The most distinctive feature of this site is a tryptophan set in a strand, with a small oily patch on neighbouring strands and charged residues around it. It belongs to a NUDIX hydrolase from Loigolactobacillus, and the binder is a nanobody whose second and third loops (CDR2 and CDR3) do most of the touching. All structures and outcomes here are computed: nothing was measured in a lab, and each effect was called from a structure prediction model's own judgement of the interface.

Target: MTYKYTLAIVHAQEQILVINRLKKPYPGQWNGVGGKVEPHETADVAMQREIQEETQFRPNDYQLTLAGILDWHIDGRYIDSIYVYVAALTKAAPQKYPQMTREGILNFFSLDWLTQSANLGVVADFQQILRPALSGKKQRYNTNFIDERLVDFKVTPLIM

Starting nanobody: EVQLVESGGGLVQPGGSLRLSCAASGVDFDFAIYGWFRQAPGKGREFVATHITVDDDGRTNYADSVKGRFTISRDNAGNSVYLQMNSLRAEDTAVYYCLFLQLPPPGSGGAYKYWGQGTQVTVSS

Computed backbone of the complex, before any changes:
Amino acid sequence: MTYKYTLAIVHAQEQILVINRLKKPYPGQWNGVGGKVEPHETADVAMQREIQEETQFRPNDYQLTLAGILDWHIDGRYIDSIYVYVAALTKAAPQKYPQMTREGILNFFSLDWLTQSANLGVVADFQQILRPALSGKKQRYNTNFIDERLVDFKVTPLIM
Amino acid sequence: EVQLVESGGGLVQPGGSLRLSCAASGVDFDFAIYGWFRQAPGKGREFVATHITVDDDGRTNYADSVKGRFTISRDNAGNSVYLQMNSLRAEDTAVYYCLFLQLPPPGSGGAYKYWGQGTQVTVSS
């Protein structure tokens, strides 16, 4: 089964590279890089393409690991599933941050800052998956939103 | 600005047909849930049909009470959603509402929900 979306946690140690996208309907919140899996792409290829398009990091700049699958629900209805990757940077970033790009603003923030429960500047499901995804375990994440609000979040082992 | 305008309601005899339209502007159909809900007098709003579009892939769901009789569709050239209602019954009488949920890109949160003002469908002898 091929899912339609990718999301990456791009990091150097405890510093997470996040994007604040210019496209609506985003409310100006920080999220991971990613996008759709195009026809005839594998998930790995799609993830590498999105990372390069949005951050300019090439596949040789990081170690890519699938961290899990996120099952996304709105009003209790299944919408789609998202491949969740971790991309551990192996080279120093040549650019300064924050960086304006065509897709939005890129910046590094600490894992601690991004995961503070009072931090409304981070997309809610991305905030919840950060520490589980970085644990090294392959996991299945389940989210449910009522309108804009995350009302349920569950993590279970990924059975592949 | 998102605007949803329903039309095509009216009075019809049992067994008849109607086609509802929802003209939608300010929306992105490539990343959306859209469809129809209805509300009979004295009752809550009831699911009728939805279509989930994620780029080129779509899934359609119908309430059990309308399966095989109603068909949701979209105008590929325009911004209109349709509900073809065949073999209408008295219990289909309701105000029908167009629903649109604008989906964010993946992993970015919830949806922005929009409703039309409704169109009356009356199935009566």

Numbering runs sequentially along each chain. The tryptophan is the target's Trp72, which met Leu103, Pro104 and the backbone of Gly109 in the starting nanobody's CDR3. In CDR2, Ile52 sat on the target's Ile79, while Asp55 and Asp57 paired with its Lys36 and Lys4.

The first mutant was Phe31Met/Leu103Met/Pro105Val. In the starting design, Phe31 in CDR1 lay against the target's Tyr5, Leu103 against Trp72 and Pro105 against Tyr26. Phe31Met/Leu103Met/Pro105Val: probably a much worse binder, by prediction. The start stayed the running best. The model could not place the new side chains reliably, and since all three stayed hydrophobic, the contacts don't explain the size of the drop.

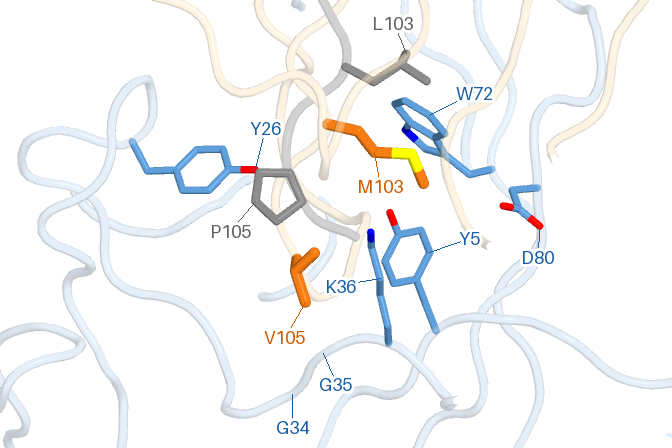
Pro105Val and Leu103Met in the binder, with target residues Tyr5, Tyr26 and Trp72 nearby; old side chains are gray, new ones orange and the target's residues blue. Throughout, dashed lines are the polar contacts of just the one model drawn; only those that persist from model to model count as bonds in the text.

Next came Val54Lys/Pro106Leu/Gly109Leu. Val54 in CDR2 rested on the target's Tyr5, Pro106 grazed Tyr5 and Asn31, and the backbone of Gly109 hydrogen-bonded to Trp72. Together, these substitutions in the binder are expected to lower affinity for the target sharply, so they were dropped. No dependable contacts emerged. One possible factor is the bulk leucine adds where glycine had no side chain.

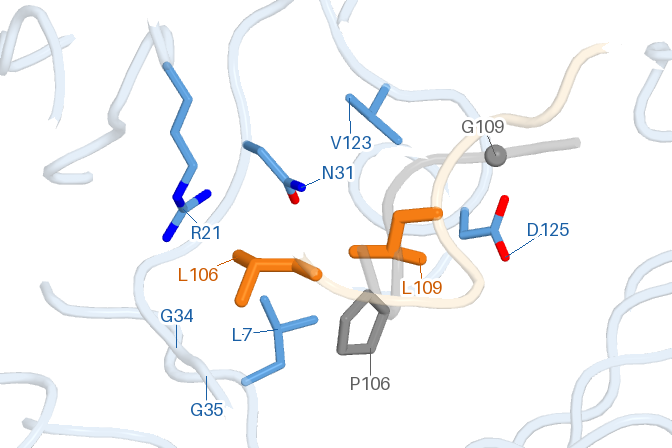
Gly109Leu and Pro106Leu in the binder, near the target's Asn31, Val123 and Asp125.

The third mutant was Arg59Gly/Pro104Val/Gly107Met. Arg59, at the end of CDR2, used its side chain to hydrogen-bond to the backbone of the target's Tyr78 and Ile79. Pro104 packed against Trp72, and Gly107 just reached Ile82. On the matter of Arg59Gly/Pro104Val/Gly107Met, predicted binding suffers badly, and the start remained the running best. The new pose was too uncertain to read, but glycine has no side chain with which to replace arginine's hydrogen bonds, which probably hurt.

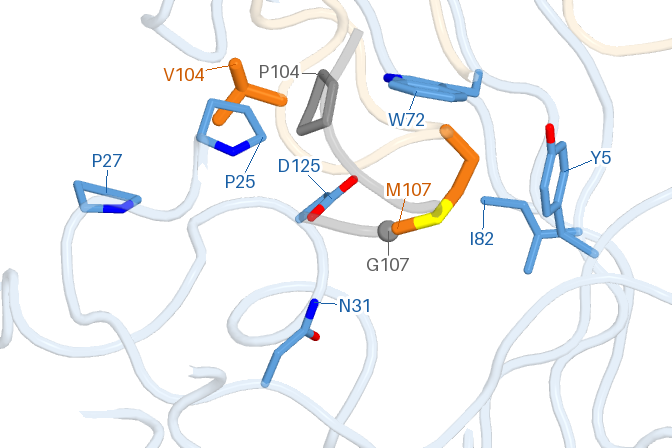
Gly107Met and Pro104Val, with the variant laid onto the earlier design's pose, near the target's Tyr5, Trp72 and Ile82.

Phe31Leu/Ile52Arg/Val54Leu followed. Phe31 and Val54 both leaned on the target's Tyr5, and Ile52 covered Ile79. For this variant, the predicted binding affinity declines, a plain loss, and nothing was carried forward. The modelled contacts could not be trusted. A likely contributor is Ile52Arg, which sets a charge where a greasy side chain had met another.

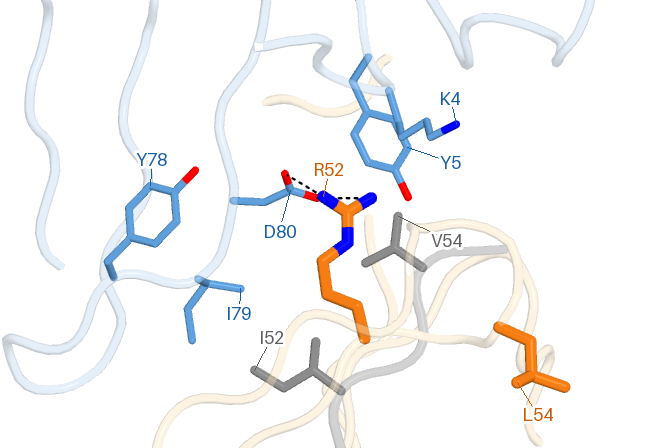
Ile52Arg and Val54Leu in the binder, near the target's Tyr5, Ile79 and Asp80.

The fifth mutant, Ser108Gln/Gly110Met/Ala111His, stayed within CDR3. Ser108 lightly touched the target's Tyr26, Asn31, Val123 and Asp125. Gly110 skimmed Ile74, Phe145, Asp147 and Glu148, while Ala111 packed on Ile74 and shared a backbone-to-backbone hydrogen bond with Asp147. Ser108Gln/Gly110Met/Ala111His: probably a far worse binder, as modelled, and it was set aside. No clear replacement contacts formed. Methionine and histidine are much larger than glycine and alanine, so crowding may be to blame.

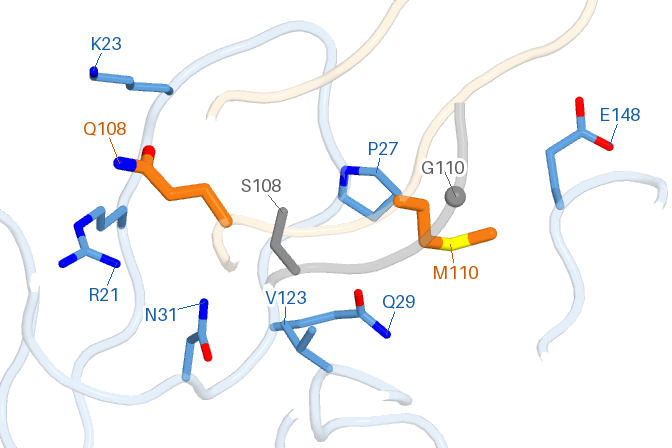
Ser108Gln and Gly110Met in the binder, near the target's Gln29, Val123 and Glu148.

Asp57Leu/Arg59Tyr/Pro104Tyr/Ser108Gly was tried next. Asp57 formed a salt bridge with the target's Lys4, Arg59 held the backbone of Tyr78 and Ile79, Pro104 sat on Trp72, and Ser108 brushed Tyr26 and its neighbours. This combination in the binder is expected to lower affinity for the target by a wide margin, leaving the start in place. The interface lost definition in the model. Leucine cannot pair with a lysine's charge, which may be part of the cost.

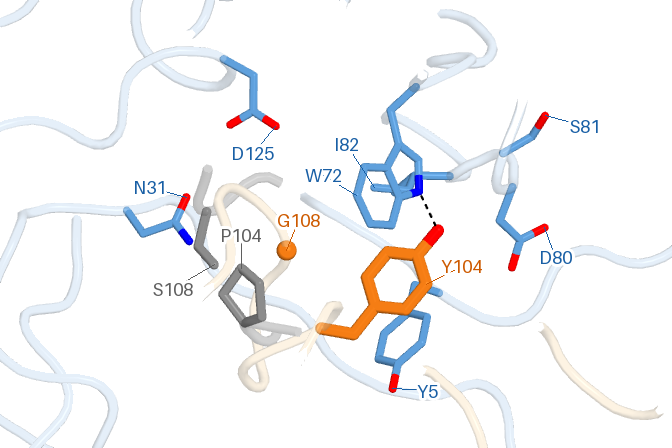
Pro104Tyr and Ser108Gly in the binder, near the target's Asn31, Trp72 and Asp125.

Then came Ile52Met/Pro104Phe/Gly107Ser/Gly110Tyr. Ile52 packed on the target's Ile79 and Pro104 on Trp72; Gly107 made slight contact with Ile82, and Gly110 with Ile74, Phe145, Asp147 and Glu148. On the matter of this four-part change, binding suffers in the prediction, though less drastically than in the mutant before it. The start was kept. Where the new residues would land was unclear. Tyrosine is far bulkier than glycine, so position 110 may have been overfilled.

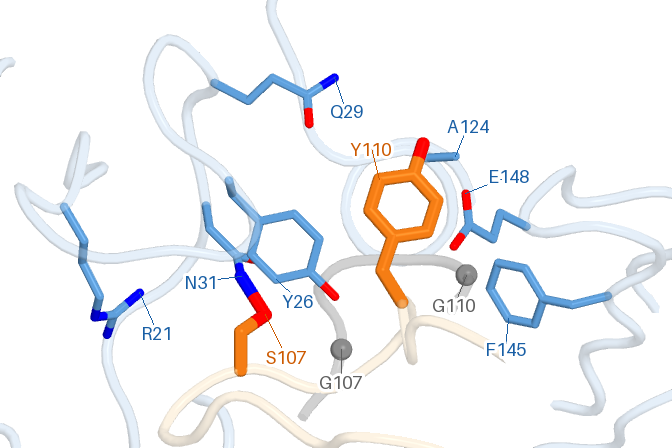
Gly110Tyr and Gly107Ser in the binder, near the target's Tyr26, Phe145 and Glu148.

Gly109Arg was a single substitution. Gly109 offered its backbone for a hydrogen bond to the target's Trp72. For the Gly109Arg variant, the predicted binding affinity declines steeply, so the glycine stayed. No credible new contact was modelled. Because nothing else changed, the loss belongs to this position, and the likeliest reason is the large side chain where there had been none.

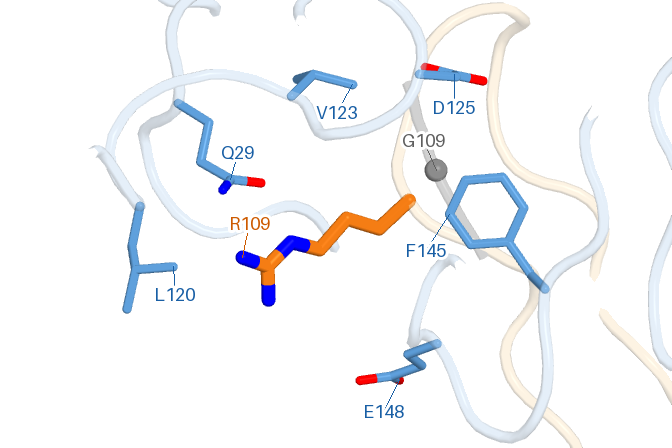
Gly109Arg in the binder, near the target's Val123, Asp125 and Glu148.

Val54Tyr also stood alone. In CDR2, Val54 made a small hydrophobic contact with the target's Tyr5. Val54Tyr: probably a worse binder, by a plain margin in the prediction, and valine was retained. The model gave no firm position for the new ring. Tyrosine is larger and more polar than valine, and this spot may not have room for it.

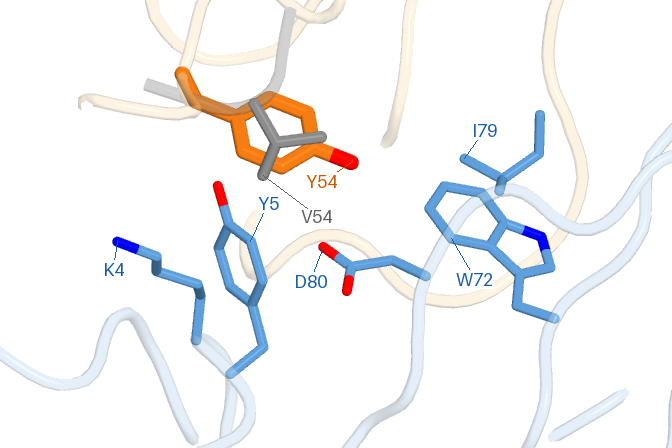
Val54Tyr in the binder, near the target's Tyr5, Ile79 and Asp80.

Asp55Tyr/Gly107Arg/Tyr112Trp spanned two loops. Asp55 in CDR2 formed a salt bridge with the target's Lys36. In CDR3, Gly107 barely met Ile82, and Tyr112 packed on Pro25 and hydrogen-bonded to its backbone. The trio in the binder is expected to lower affinity for the target greatly, and the start was still the running best. No reliable contacts could be read. Tyr55 lacks the negative charge that had faced Lys36, a plausible part of the loss.

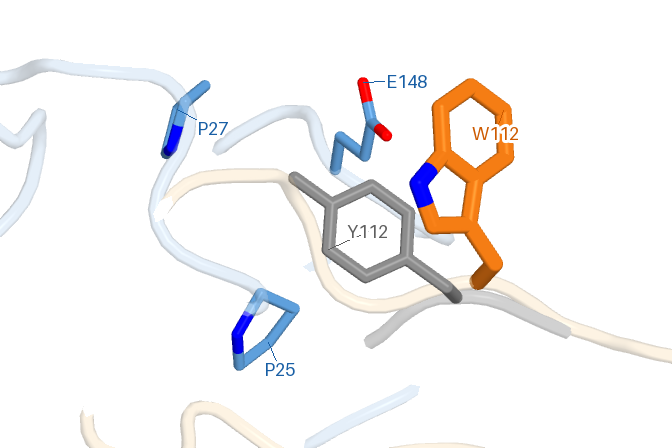
Tyr112Trp, with the variant laid onto the earlier design's pose, near the target's Pro25, Pro27 and Glu148.

The next mutant was Ile33Val/Leu101Glu/Pro105Ser/Gly107Ile. Ile33 in CDR1 packed on the target's Ile79, Leu101 sat lightly by Ile74 and Asp75, Pro105 covered Tyr26, and Gly107 hardly touched Ile82. On the matter of Ile33Val/Leu101Glu/Pro105Ser/Gly107Ile, predicted binding improves, and all four became part of the running best. Glu101 formed a salt bridge with the target's Arg77, despite lying near the like-charged Asp75, and Ile107 packed on Ile82. Val33 and Ser105 made only light contacts, while Phe31 let go of Tyr5 and Ala111 of Ile74. The new charge pair and added hydrophobic contact may outweigh those losses, but the four were not tested apart.

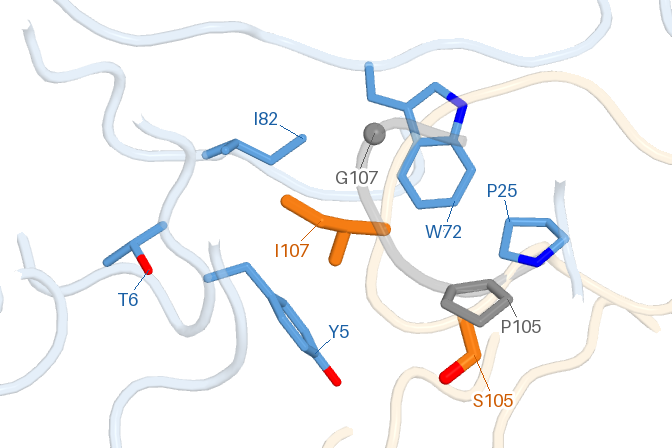
Gly107Ile and Pro105Ser, with the old binder laid onto the new pose, near the target's Tyr5, Pro25 and Ile82.

On that background came Thr50Asn/Ile52Leu/Asp57Tyr. Thr50 brushed the target's Arg77, Ile52 packed on Ile79, and Asp57 held its salt bridge with Lys4. For this variant, the predicted binding affinity declines heavily, and none of it was kept. The model lost its grip on the pose. As tyrosine is uncharged here, the missing partner for Lys4 is one likely factor.

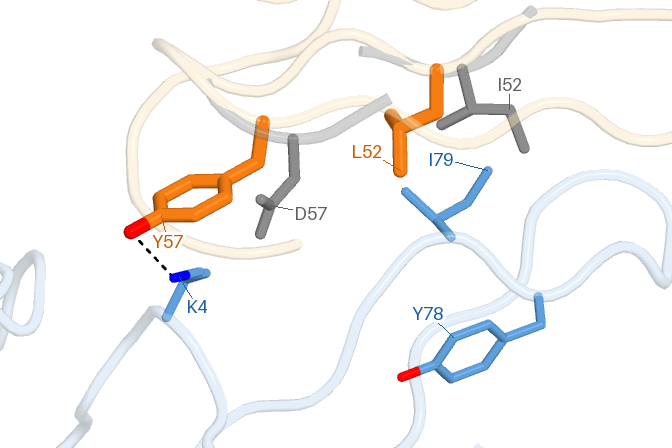
Asp57Tyr and Ile52Leu in the binder, near the target's Lys4, Tyr78 and Ile79.

Val54Ile returned to position 54, where valine now touched both Tyr5 and Asp80 of the target. Val54Ile: probably a better binder, according to the model, and isoleucine joined the running best. Ile54 packed on Asp80 but no longer on Tyr5. Elsewhere, Asp57 lost its salt bridge with Lys4, and Pro104 its packing on Trp72. The listed contacts therefore don't explain the gain.

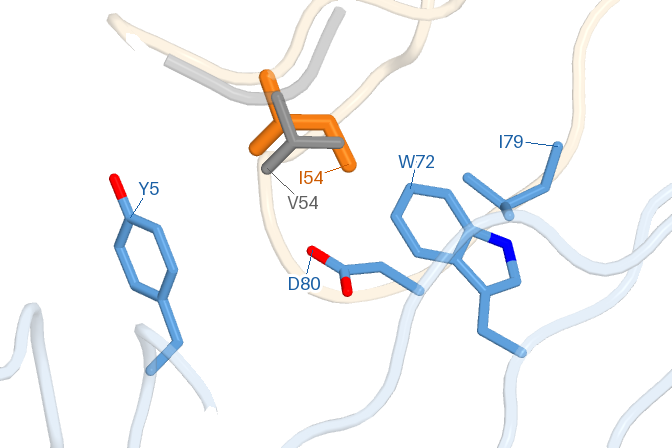
Val54Ile in the binder, near the target's Tyr5, Ile79 and Asp80.

Tyr112Lys was tested by itself, late in CDR3, where Tyr112 now packed on the target's Asp147 and Glu148. This substitution in the binder is expected to leave affinity for the target about the same, and tyrosine was kept. Lys112 only skimmed Glu148. Its positive charge near two acidic residues might offset the lost packing.

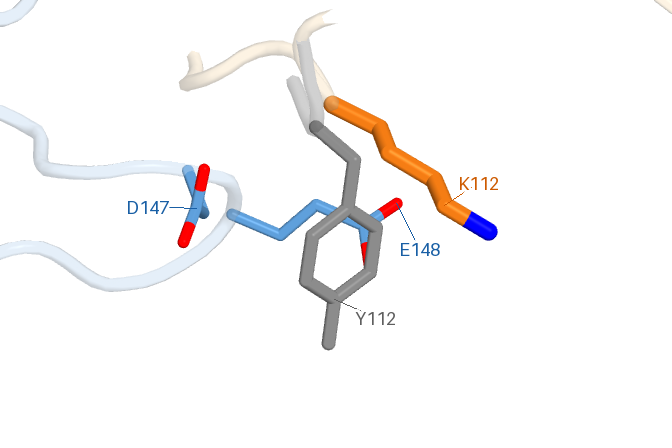
Tyr112Lys in the binder, near the target's Asp147 and Glu148.

Asp55Gly/Arg59Glu/Pro106Gln/Tyr112Ile changed both loops. Asp55 hydrogen-bonded to the target's Tyr5 and paired with Lys36; Arg59 held the backbone of Tyr78 and Ile79; Pro106 packed on Tyr5 and Pro25, and Tyr112 on Asp147 and Glu148. On the matter of these four substitutions, predicted binding suffers severely, and the running best was unchanged. Gly55 and Glu59 kept no steady contact, Gln106 touched its surroundings only lightly, and Ile112 kept Glu148 alone. Ile54 regained Tyr5, but Ser105 lost Pro25 and Ser108 its hydrogen bonds to Tyr26. Losing the charge opposite Lys36 probably contributed.

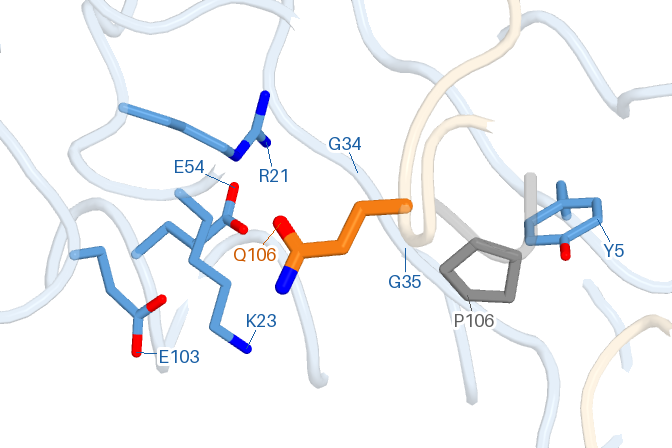
Pro106Gln, with the old binder laid onto the new pose, near the target's Tyr5, Arg21 and Lys23.

Pro104Phe/Ile107Val/Ser108Arg reworked the middle of CDR3. Pro104 barely met the target's Pro25 and Tyr26, Ile107 packed on Tyr5 and Ile82, and Ser108 hydrogen-bonded to Tyr26 and Asp125. For the Pro104Phe/Ile107Val/Ser108Arg variant, the predicted binding affinity improves, and all three were carried forward. Phe104 packed on Tyr26 and Glu148. Val107 kept Tyr5 and gained a backbone hydrogen bond to Asn31, while Arg108 hydrogen-bonded to Gln29 and packed on Val123. Asp57 recovered its salt bridge with Lys4. Gly109's backbone switched from Tyr26 and Trp72 to Asp125, Ala111's gained Glu148, and Ser105 lost Pro25. An aromatic ring beside Tyr26 may have helped, though the three changes can't be separated.

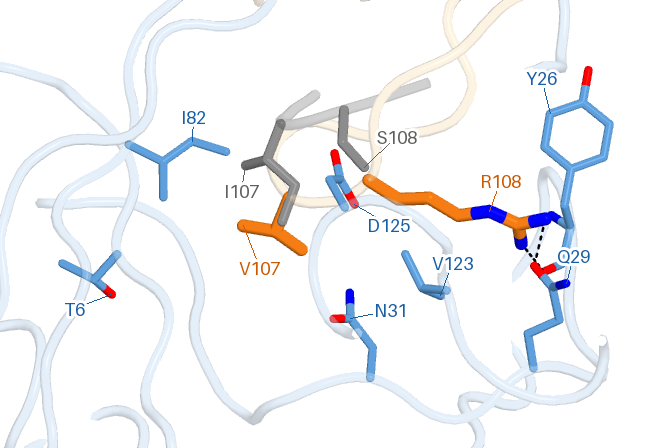
Ser108Arg and Ile107Val in the binder, near the target's Gln29, Asn31 and Val123.

This last mutant was the best overall, with a large predicted gain over the start.

Final nanobody: EVQLVESGGGLVQPGGSLRLSCAASGVDFDFAVYGWFRQAPGKGREFVATHITIDDDGRTNYADSVKGRFTISRDNAGNSVYLQMNSLRAEDTAVYYCLFEQLFSPVRGGAYKYWGQGTQVTVSS

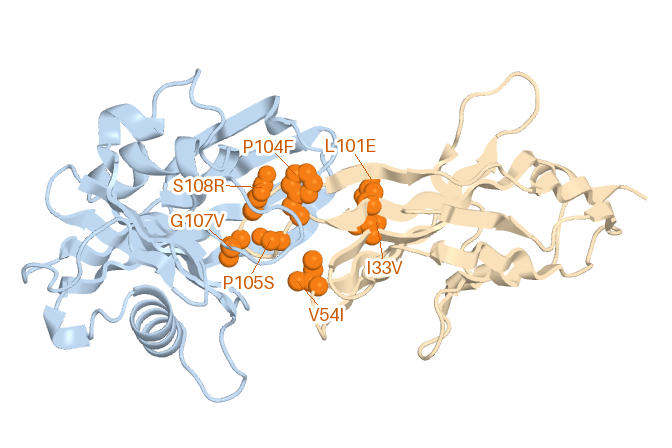
The whole final complex, with the target pale blue, the binder pale orange and the side chains that differ from the start shown as orange spheres.

What does this target want from a binder? In CDR2, the predictions favor acids at 55 and 57, facing the target's Lys36 and Lys4, and arginine at 59, reaching the backbone of Tyr78 and Ile79. Every replacement tried there came with a large predicted loss, though always in company. Isoleucine is the safest choice at 52, beside Ile79, with the same caveat. At 54, isoleucine was favored and tyrosine disfavored, each on its own.

In CDR3, the predictions favor leucine at 103 against Trp72, glutamate at 101 near Arg77, a small branched hydrophobic residue at 107 and arginine at 108, though none of these was tested alone. Phenylalanine at 104 depended on its setting: it appeared in one losing combination and one winning one. Keep glycine at 109, where arginine alone was costly, and be wary of bulk at 110 and 111. Position 112 looks more forgiving, since lysine alone changed little. Above all, avoid giving up the charges that answer the target's lysines, or crowding the glycines where the loop lies close.